User: What is the target?

Model: It is RelE, the toxin of a bacterial toxin–antitoxin module, or possibly one domain of it.

User: Here are the sequences.

Target: MRVISKKKLKDFWRVHPDAEQQLRAWYTKTKYAQWTTPTDVKADYRNASFIANNRVIFNIKGNNYRLVAAINYSFSVVYIRFVGTHKEYDQIDVSTV

Starting nanobody: QVQLQESGGGLVQAGGSLRLSCAASGSIGRILNYGWYRQAPGKQRELLASIDDGGNTKYADSVKDRFTISRDNAKNTVYLQINSLKPEDTAVYYCNSLILTPSDLLLSYWGQGTQVTVSS

A model of the two together, with the target as the first chain:
Amino acid sequence: MRVISKKKLKDFWRVHPDAEQQLRAWYTKTKYAQWTTPTDVKADYRNASFIANNRVIFNIKGNNYRLVAAINYSFSVVYIRFVGTHKEYDQIDVSTV
Amino acid sequence: QVQLQESGGGLVQAGGSLRLSCAASGSIGRILNYGWYRQAPGKQRELLASIDDGGNTKYADSVKDRFTISRDNAKNTVYLQINSLKPEDTAVYYCNSLILTPSDLLLSYWGQGTQVTVSS
Repeated sequence: MRVISKKKLKDFWRVHPDAEQQLRAWYTKTKYAQWTTPTDVKADYRNASFIANNRVIFNIKGNNYRLVAAINYSFSVVYIRFVGTHKEYDQIDVSTV
Repeated sequence: QVQLQESGGGLVQAGGSLRLSCAASGSIGRILNYGWYRQAPGKQRELLASIDDGGNTKYADSVKDRFTISRDNAKNTVYLQINSLKPEDTAVYYCNSLILTPSDLLLSYWGQGTQVTVSS
């Protein structure tokens, strides 16, 4: 998948250094993944949540952090919409972020 | 809003060639991808070719070596050169784009299609 962008992850783990290892692992796995359906994502990330507008919610470092991505399967693009703490996640509208 | 307009379709004899064009207009932020699709009556729409904003291309095996995708970023236009046309290439040809809007949304847009008819 083409991930847009690693910079958003780097900016987050500069503030939250304990997220770096898990976010790097997510980025590498996603970059080399060939997801063509939500089922392919679920096979790689069993705890991923799927919502409207092709958005997927990933748990990072257990329940500590959430990552929201918009996925276009036809062109193999993963667009990072949000990365934050569980508390910050509770304050957003995931369908519009 | 973004609009896609296909052109260059028509009636052509087998063995002939056409160049399809698709121009994007409106509130365009960044066009990440173009794709060319076709749909024959009673069949599913199929992806023929795609090109990203880095110039990386992909082709369906069915059209590999006959079709060439290209883009002109200055004109917000994608092209499909279709050579050695066969009657089985008869379909409506659609342009699709994946766009980052100025509002930072990832959206996909479709054109209305252009008819290609290949006579024997």

Where does the nanobody sit?

Model: It lies against strands bearing the target's Arg2, Ile4, Asn72, Val77, Tyr79 and Arg81, beside a loop carrying Phe75. Numbering is sequential along each chain, and every edit is in the nanobody. All structures and binding outcomes here are computed, not measured.

User: How is predicted binding affected by Gly29→Ala with Asn56→Arg?

Model: Negatively. Position 29 in CDR1 has no steady contact either way. In CDR2, Arg56 brings a positive charge near the target's Arg2, so repulsion may contribute.

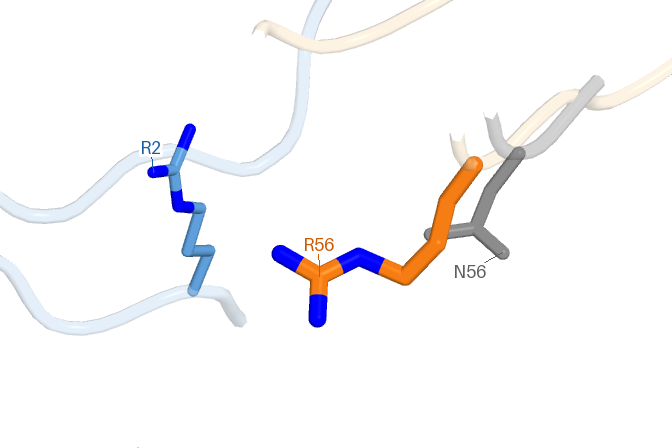
Asn56→Arg near the target's Arg2, with the old side chain gray, the new one orange and target residues blue. The close-ups each come from a single predicted structure, whose polar contacts are dashed; the text counts only contacts that most of the models share.

User: Is the Leu100→Lys mutant expected to bind worse?

Model: Yes, worse. This CDR3 position still touches the target's Tyr79, but the nanobody's Leu32 loses target Ile4, and its Asp104 stops packing against Tyr79. A charged tip probably suits this aromatic surface poorly.

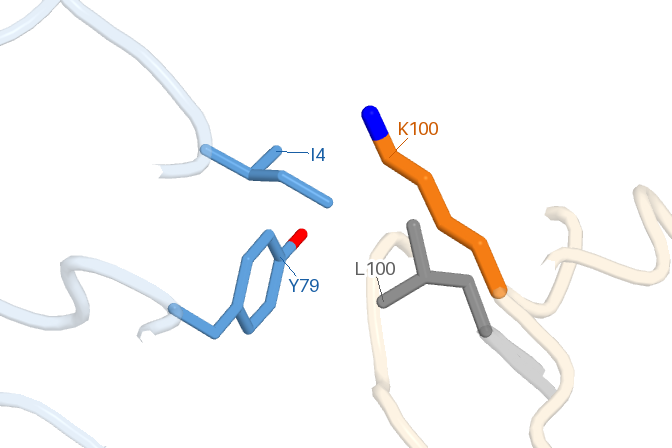
Leu100→Lys with the target's Ile4 and Tyr79.

User: Say whether Leu100→Ala hurts or helps predicted binding.

Model: It hurts. Alanine keeps touching the target's Tyr79, and the nanobody's Leu106 gains target Ala70, but a lone methyl group presumably covers too little of the ring.

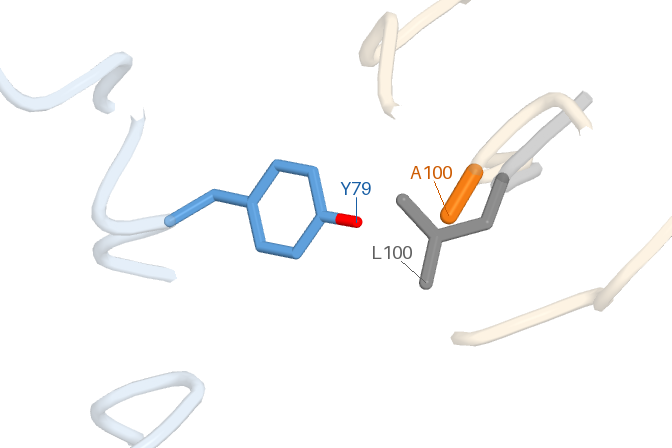
Leu100→Ala beside the target's Tyr79.

User: What does Leu98→Ser do to modelled binding?

Model: It weakens it. Leu98 in CDR3 nestles against the target's Asn72, Phe75 and Val77. With serine the nanobody sits differently, and this position touches target Pro38 and hydrogen-bonds to Thr39. The leucine seems to anchor the original pose.

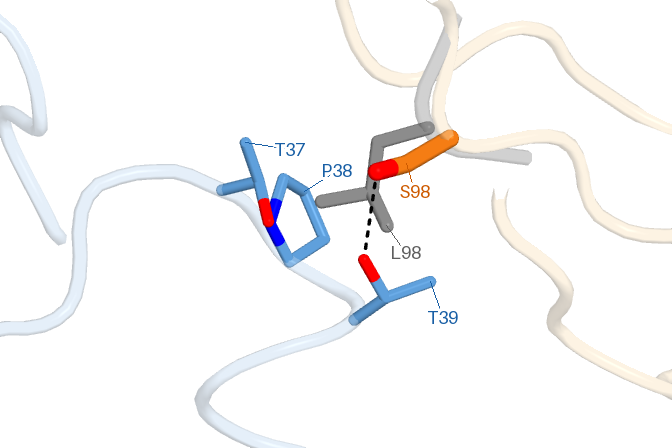
Leu98→Ser with the target's Thr37, Pro38 and Thr39, the old binder laid onto the new pose.

User: Is Leu105→Gln with Leu107→Val predicted to bind worse?

Model: No, better, and this becomes the best design so far. In CDR3, Leu105 only grazes the target's Arg81, whereas glutamine's amide hydrogen-bonds to target Arg55. Position 107 has no steady contact before or after. The new bond is a plausible cause, though neither edit is tried alone.

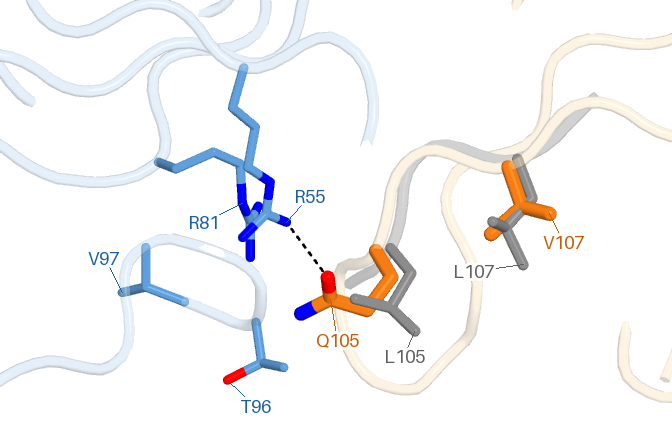
Leu105→Gln and Leu107→Val with the target's Arg55, Arg81, Thr96 and Val97.

User: Building on that, do Leu32→Val and Leu98→Phe hurt or help in the model?

Model: They hurt badly, leaving no reliable pose. Leu32 in CDR1 normally rests on the target's Ile4. Valine may fall short of it, or phenylalanine may crowd the space by target Phe75 and Val77.

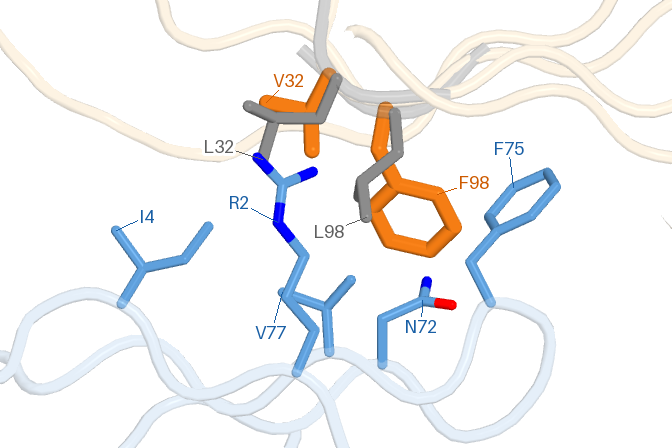
Leu98→Phe and Leu32→Val laid onto the earlier pose, with the target's Arg2, Ile4, Asn72, Phe75 and Val77.

User: How does predicted binding respond to Leu100→Met?

Model: It drops. Methionine keeps the contact with the target's Tyr79, while the nanobody's Asp104 loses its packing there. A flexible, unbranched chain may fit the ring less snugly.

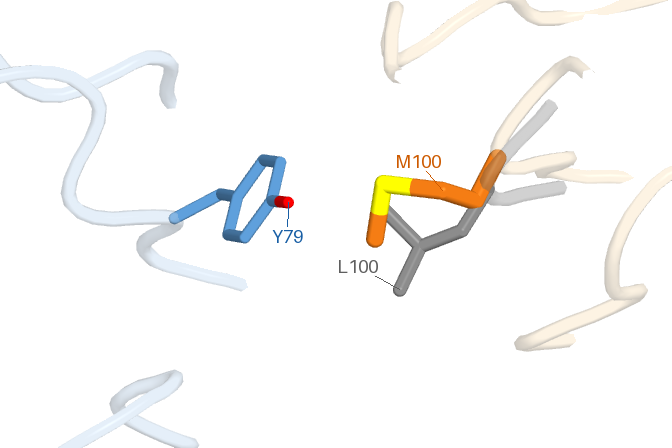
Leu100→Met beside the target's Tyr79.

User: Should we expect weaker binding from Asp52→Asn with Leu98→Arg?

Model: Yes, far weaker, and the nanobody cannot be placed with confidence. The pair removes a CDR2 negative charge at the fringe of the target's Arg2 and puts a positive one where leucine meets target Phe75 and Val77. Either could be costly.

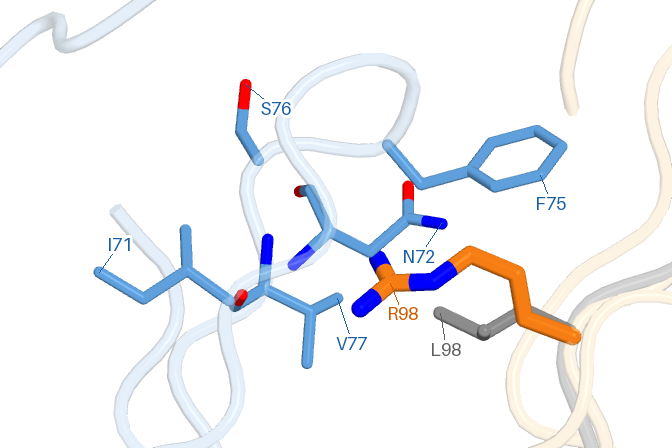
Leu98→Arg laid onto the earlier pose, with the target's Asn72, Phe75 and Val77.

User: Do Leu32→Glu and Asp104→Tyr help or hurt the prediction?

Model: They hurt greatly, and no convincing pose emerges. Asp104 in CDR3 normally hydrogen-bonds to the target's Tyr79 and forms a salt bridge and backbone hydrogen bond with Arg81. Tyrosine cannot make that bridge, and glutamate is probably a poor partner for target Ile4.

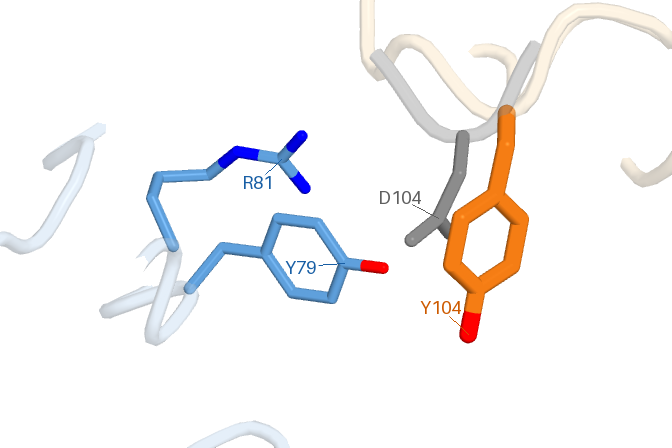
Asp104→Tyr laid onto the earlier pose, with the target's Tyr79 and Arg81.

User: How do Tyr34→Asp and Ser103→Ala affect computed binding?

Model: For the worse. Position 34 in CDR1 only brushes the target's Phe75 either way, and 103 in CDR3 has no steady contact. The nanobody's Asp104 stops packing on target Tyr79, but the contacts offer no clear explanation.

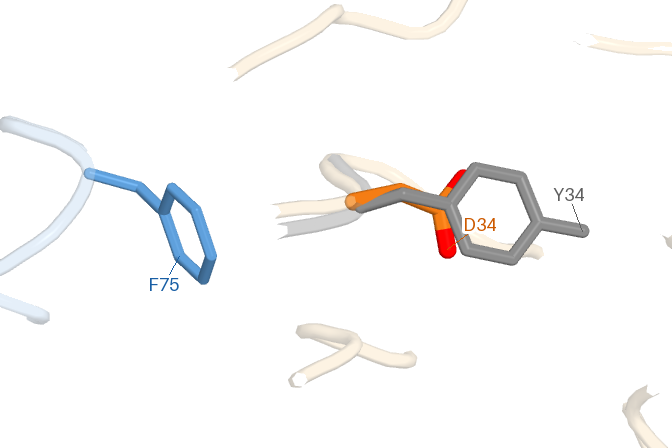
Tyr34→Asp near the target's Phe75.

User: Is Arg30→Tyr with Lys58→Gln expected to bind worse?

Model: Yes, much worse, with no dependable pose. Arg30 in CDR1 sits near the like-charged target Arg2, and Lys58 in CDR2 just skims target Ser76. Removing a repulsion ought to help, so these contacts don't account for the result.

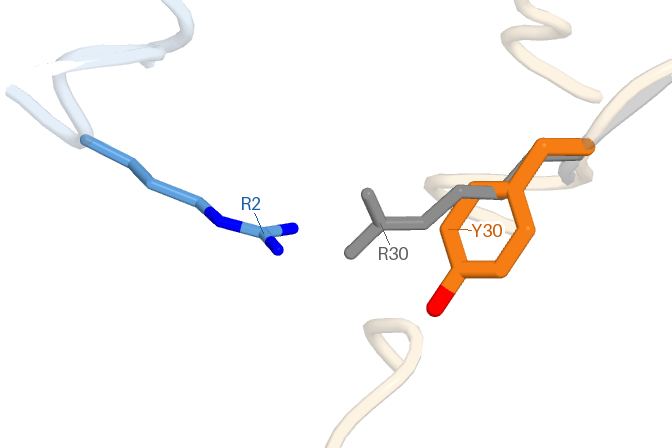
Arg30→Tyr laid onto the earlier pose, with the target's Arg2.

User: Say whether Leu32→Arg helps or hurts modelled binding.

Model: It hurts severely, and this edit alone is enough to lose a confident pose. The likely reason is that a charge replaces the hydrophobic partner of the target's Ile4, near the positive target Arg2.

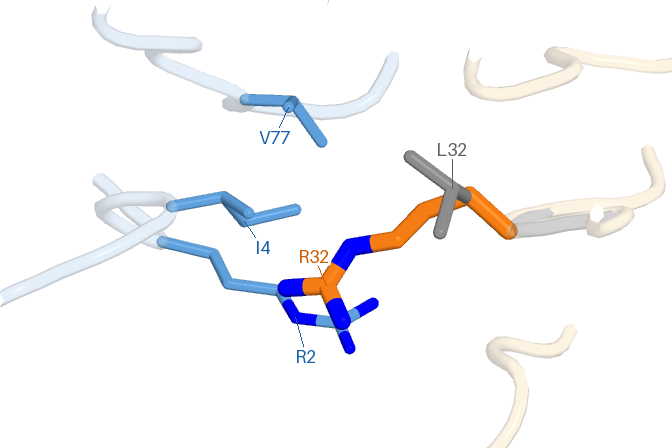
Leu32→Arg laid onto the earlier pose, with the target's Arg2, Ile4 and Val77.

User: What happens to predicted binding with Arg30→Gln and Leu32→Asp?

Model: It falls sharply, again without a trustworthy pose. Glutamine removes the like charge near the target's Arg2, but aspartate takes away leucine's packing on target Ile4. That loss is the likelier cause, though the edits aren't separated.

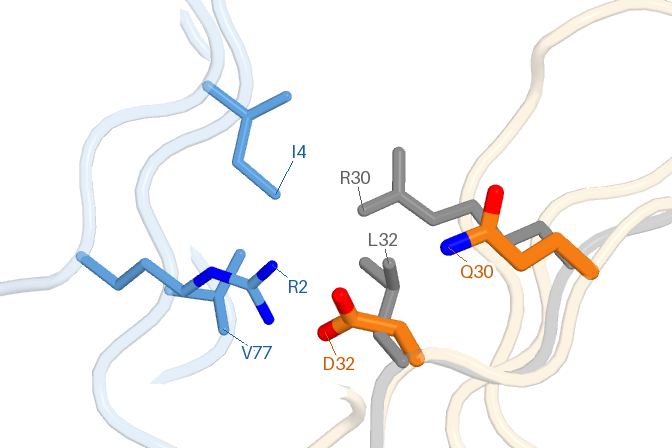
Leu32→Asp and Arg30→Gln laid onto the earlier pose, with the target's Arg2, Ile4 and Val77.

User: Does the model have Asn33→Pro with Gly54→Asp binding worse?

Model: Yes, far worse, and the placement becomes uncertain. Asn33 in CDR1 lies against the target's Phe75, while Gly54 in CDR2 has no steady contact. Adding proline or removing glycine restricts the backbone, so either might distort a loop.

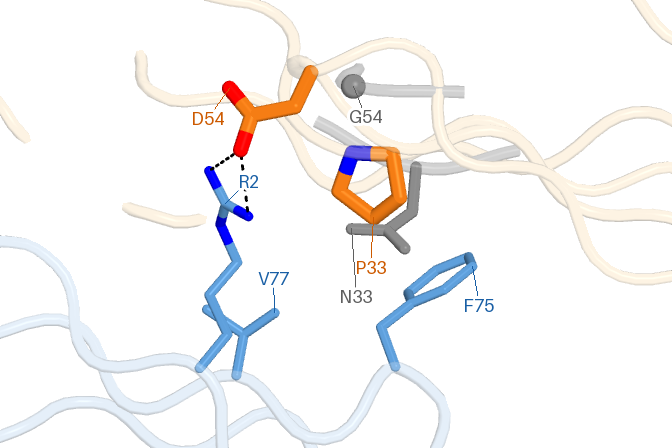
Asn33→Pro and Gly54→Asp with the target's Arg2, Phe75 and Val77.

User: Does Leu106→Met hurt or help predicted binding?

Model: It helps, giving a new best design so far. This CDR3 leucine touches the target's Ala70 and Tyr79. Methionine keeps both and adds Ile71 and Val77, so its longer reach appears to fill the hydrophobic patch better.

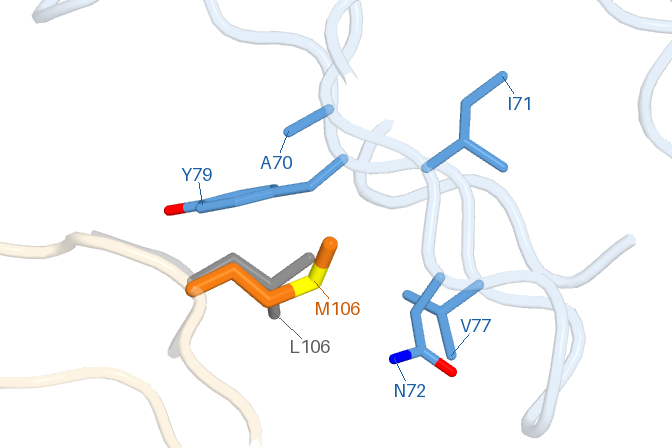
Leu106→Met with the target's Ala70, Ile71, Asn72, Val77 and Tyr79.

User: From there, how do Tyr34→Asp and Met106→Leu affect modelled binding?

Model: Very negatively. Leucine retains only the target's Tyr79, the nanobody's Gln105 loses its bond to target Arg55, and its Asp104 loses packing on Tyr79. Undoing the methionine probably costs something, and Asp34, still hardly touching target Phe75, may add to it.

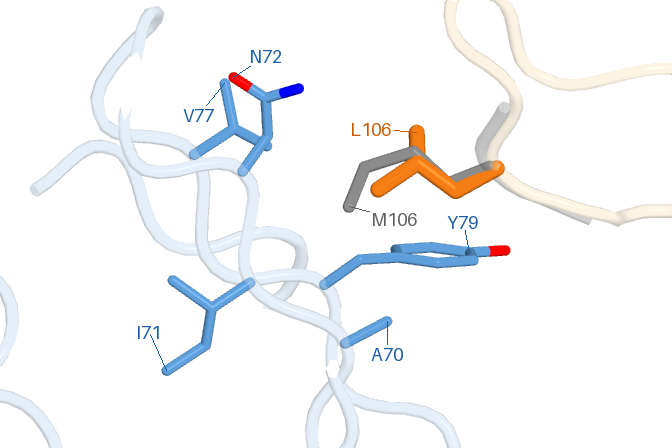
Met106→Leu with the target's Ala70, Ile71, Asn72, Val77 and Tyr79.

User: Is Tyr34→Gln with Leu100→Ile predicted to bind worse?

Model: No, better, so both edits join the best design so far. Gln34 still just brushes the target's Phe75, and Ile100 packs on target Tyr79 as leucine does. The contacts don't explain the gain or show which edit earns it. The nanobody's Asp104 loses its Tyr79 packing here too, so that contact seems dispensable.

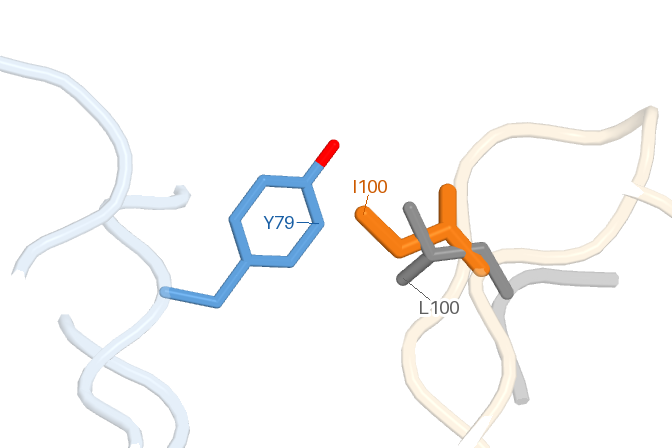
Leu100→Ile beside the target's Tyr79.

User: Say whether Asp53→Tyr is expected to hurt or help binding.

Model: It hurts. Asp53 in CDR2 forms a salt bridge with the target's Arg2, which tyrosine scarcely touches. The nanobody's Leu32 backbone and Asn33 gain hydrogen bonds to Arg2, but apparently cannot replace the charge pair.

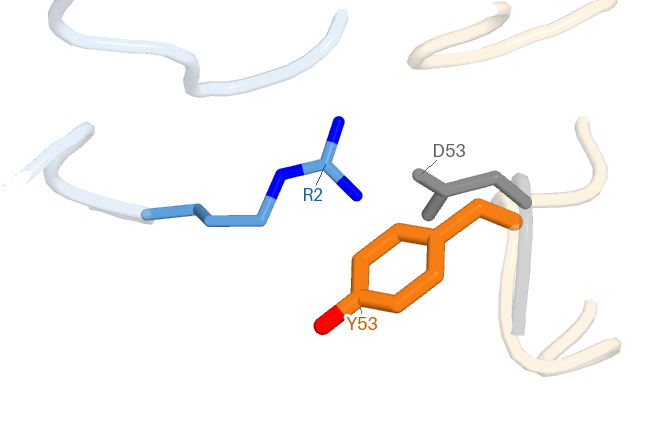
Asp53→Tyr near the target's Arg2.

User: How is computed binding affected by Asp104→Ile with Ser108→Asn?

Model: Negatively. Isoleucine keeps the backbone hydrogen bond with the target's Arg81 but loses the salt bridge and the hydrogen bond to Tyr79. The nanobody's Met106 also loses target Val77. In CDR3, Asn108 bonds to target Asn72, which serine only grazes, but that seemingly falls short of compensating.

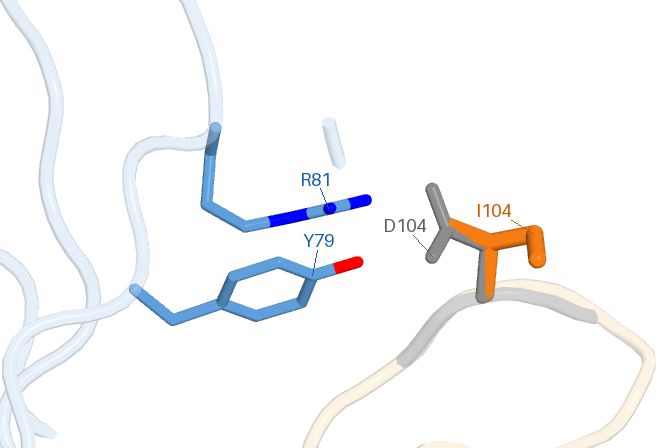
Asp104→Ile with the target's Tyr79 and Arg81.

User: Which design comes out best overall?

Model: The one carrying Tyr34→Gln, Leu100→Ile, Leu105→Gln, Leu106→Met and Leu107→Val. It is predicted to bind far better than the start, with a confidently modelled interface.

Its sequence is: QVQLQESGGGLVQAGGSLRLSCAASGSIGRILNQGWYRQAPGKQRELLASIDDGGNTKYADSVKDRFTISRDNAKNTVYLQINSLKPEDTAVYYCNSLIITPSDQMVSYWGQGTQVTVSS

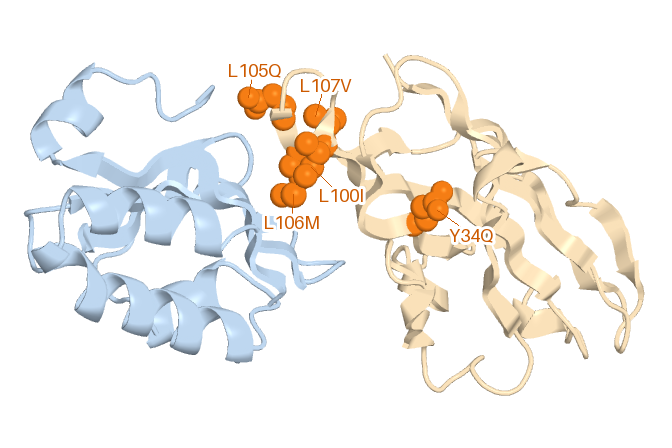
The final complex, with the target pale blue, the binder pale orange and side chains that differ from the start as orange spheres.

User: What does this target want from a binder?

Model: The predictions favor a hydrophobic center with polar partners for the surrounding arginines. In the center, that means leucine at 32 for the target's Ile4, leucine at 98 for its Asn72, Phe75 and Val77, a branched isoleucine or leucine at 100 for its Tyr79, and methionine at 106 to span its Ala70, Ile71, Asn72, Val77 and Tyr79. The nanobody's Asn33, Ser50 and Asn96 also pack around target Phe75.

At the edges, they favor aspartates at 53 and 104 for the target's Arg2 and Arg81, and glutamine at 105 to hydrogen-bond with its Arg55 and Thr96 backbone.

They disfavor charge at 32, 98 or 100, shrinking those side chains, and giving up either salt bridge. Aspartate at 34 and added positive charge near target Arg2 also look unfavorable, though both appear only in paired edits.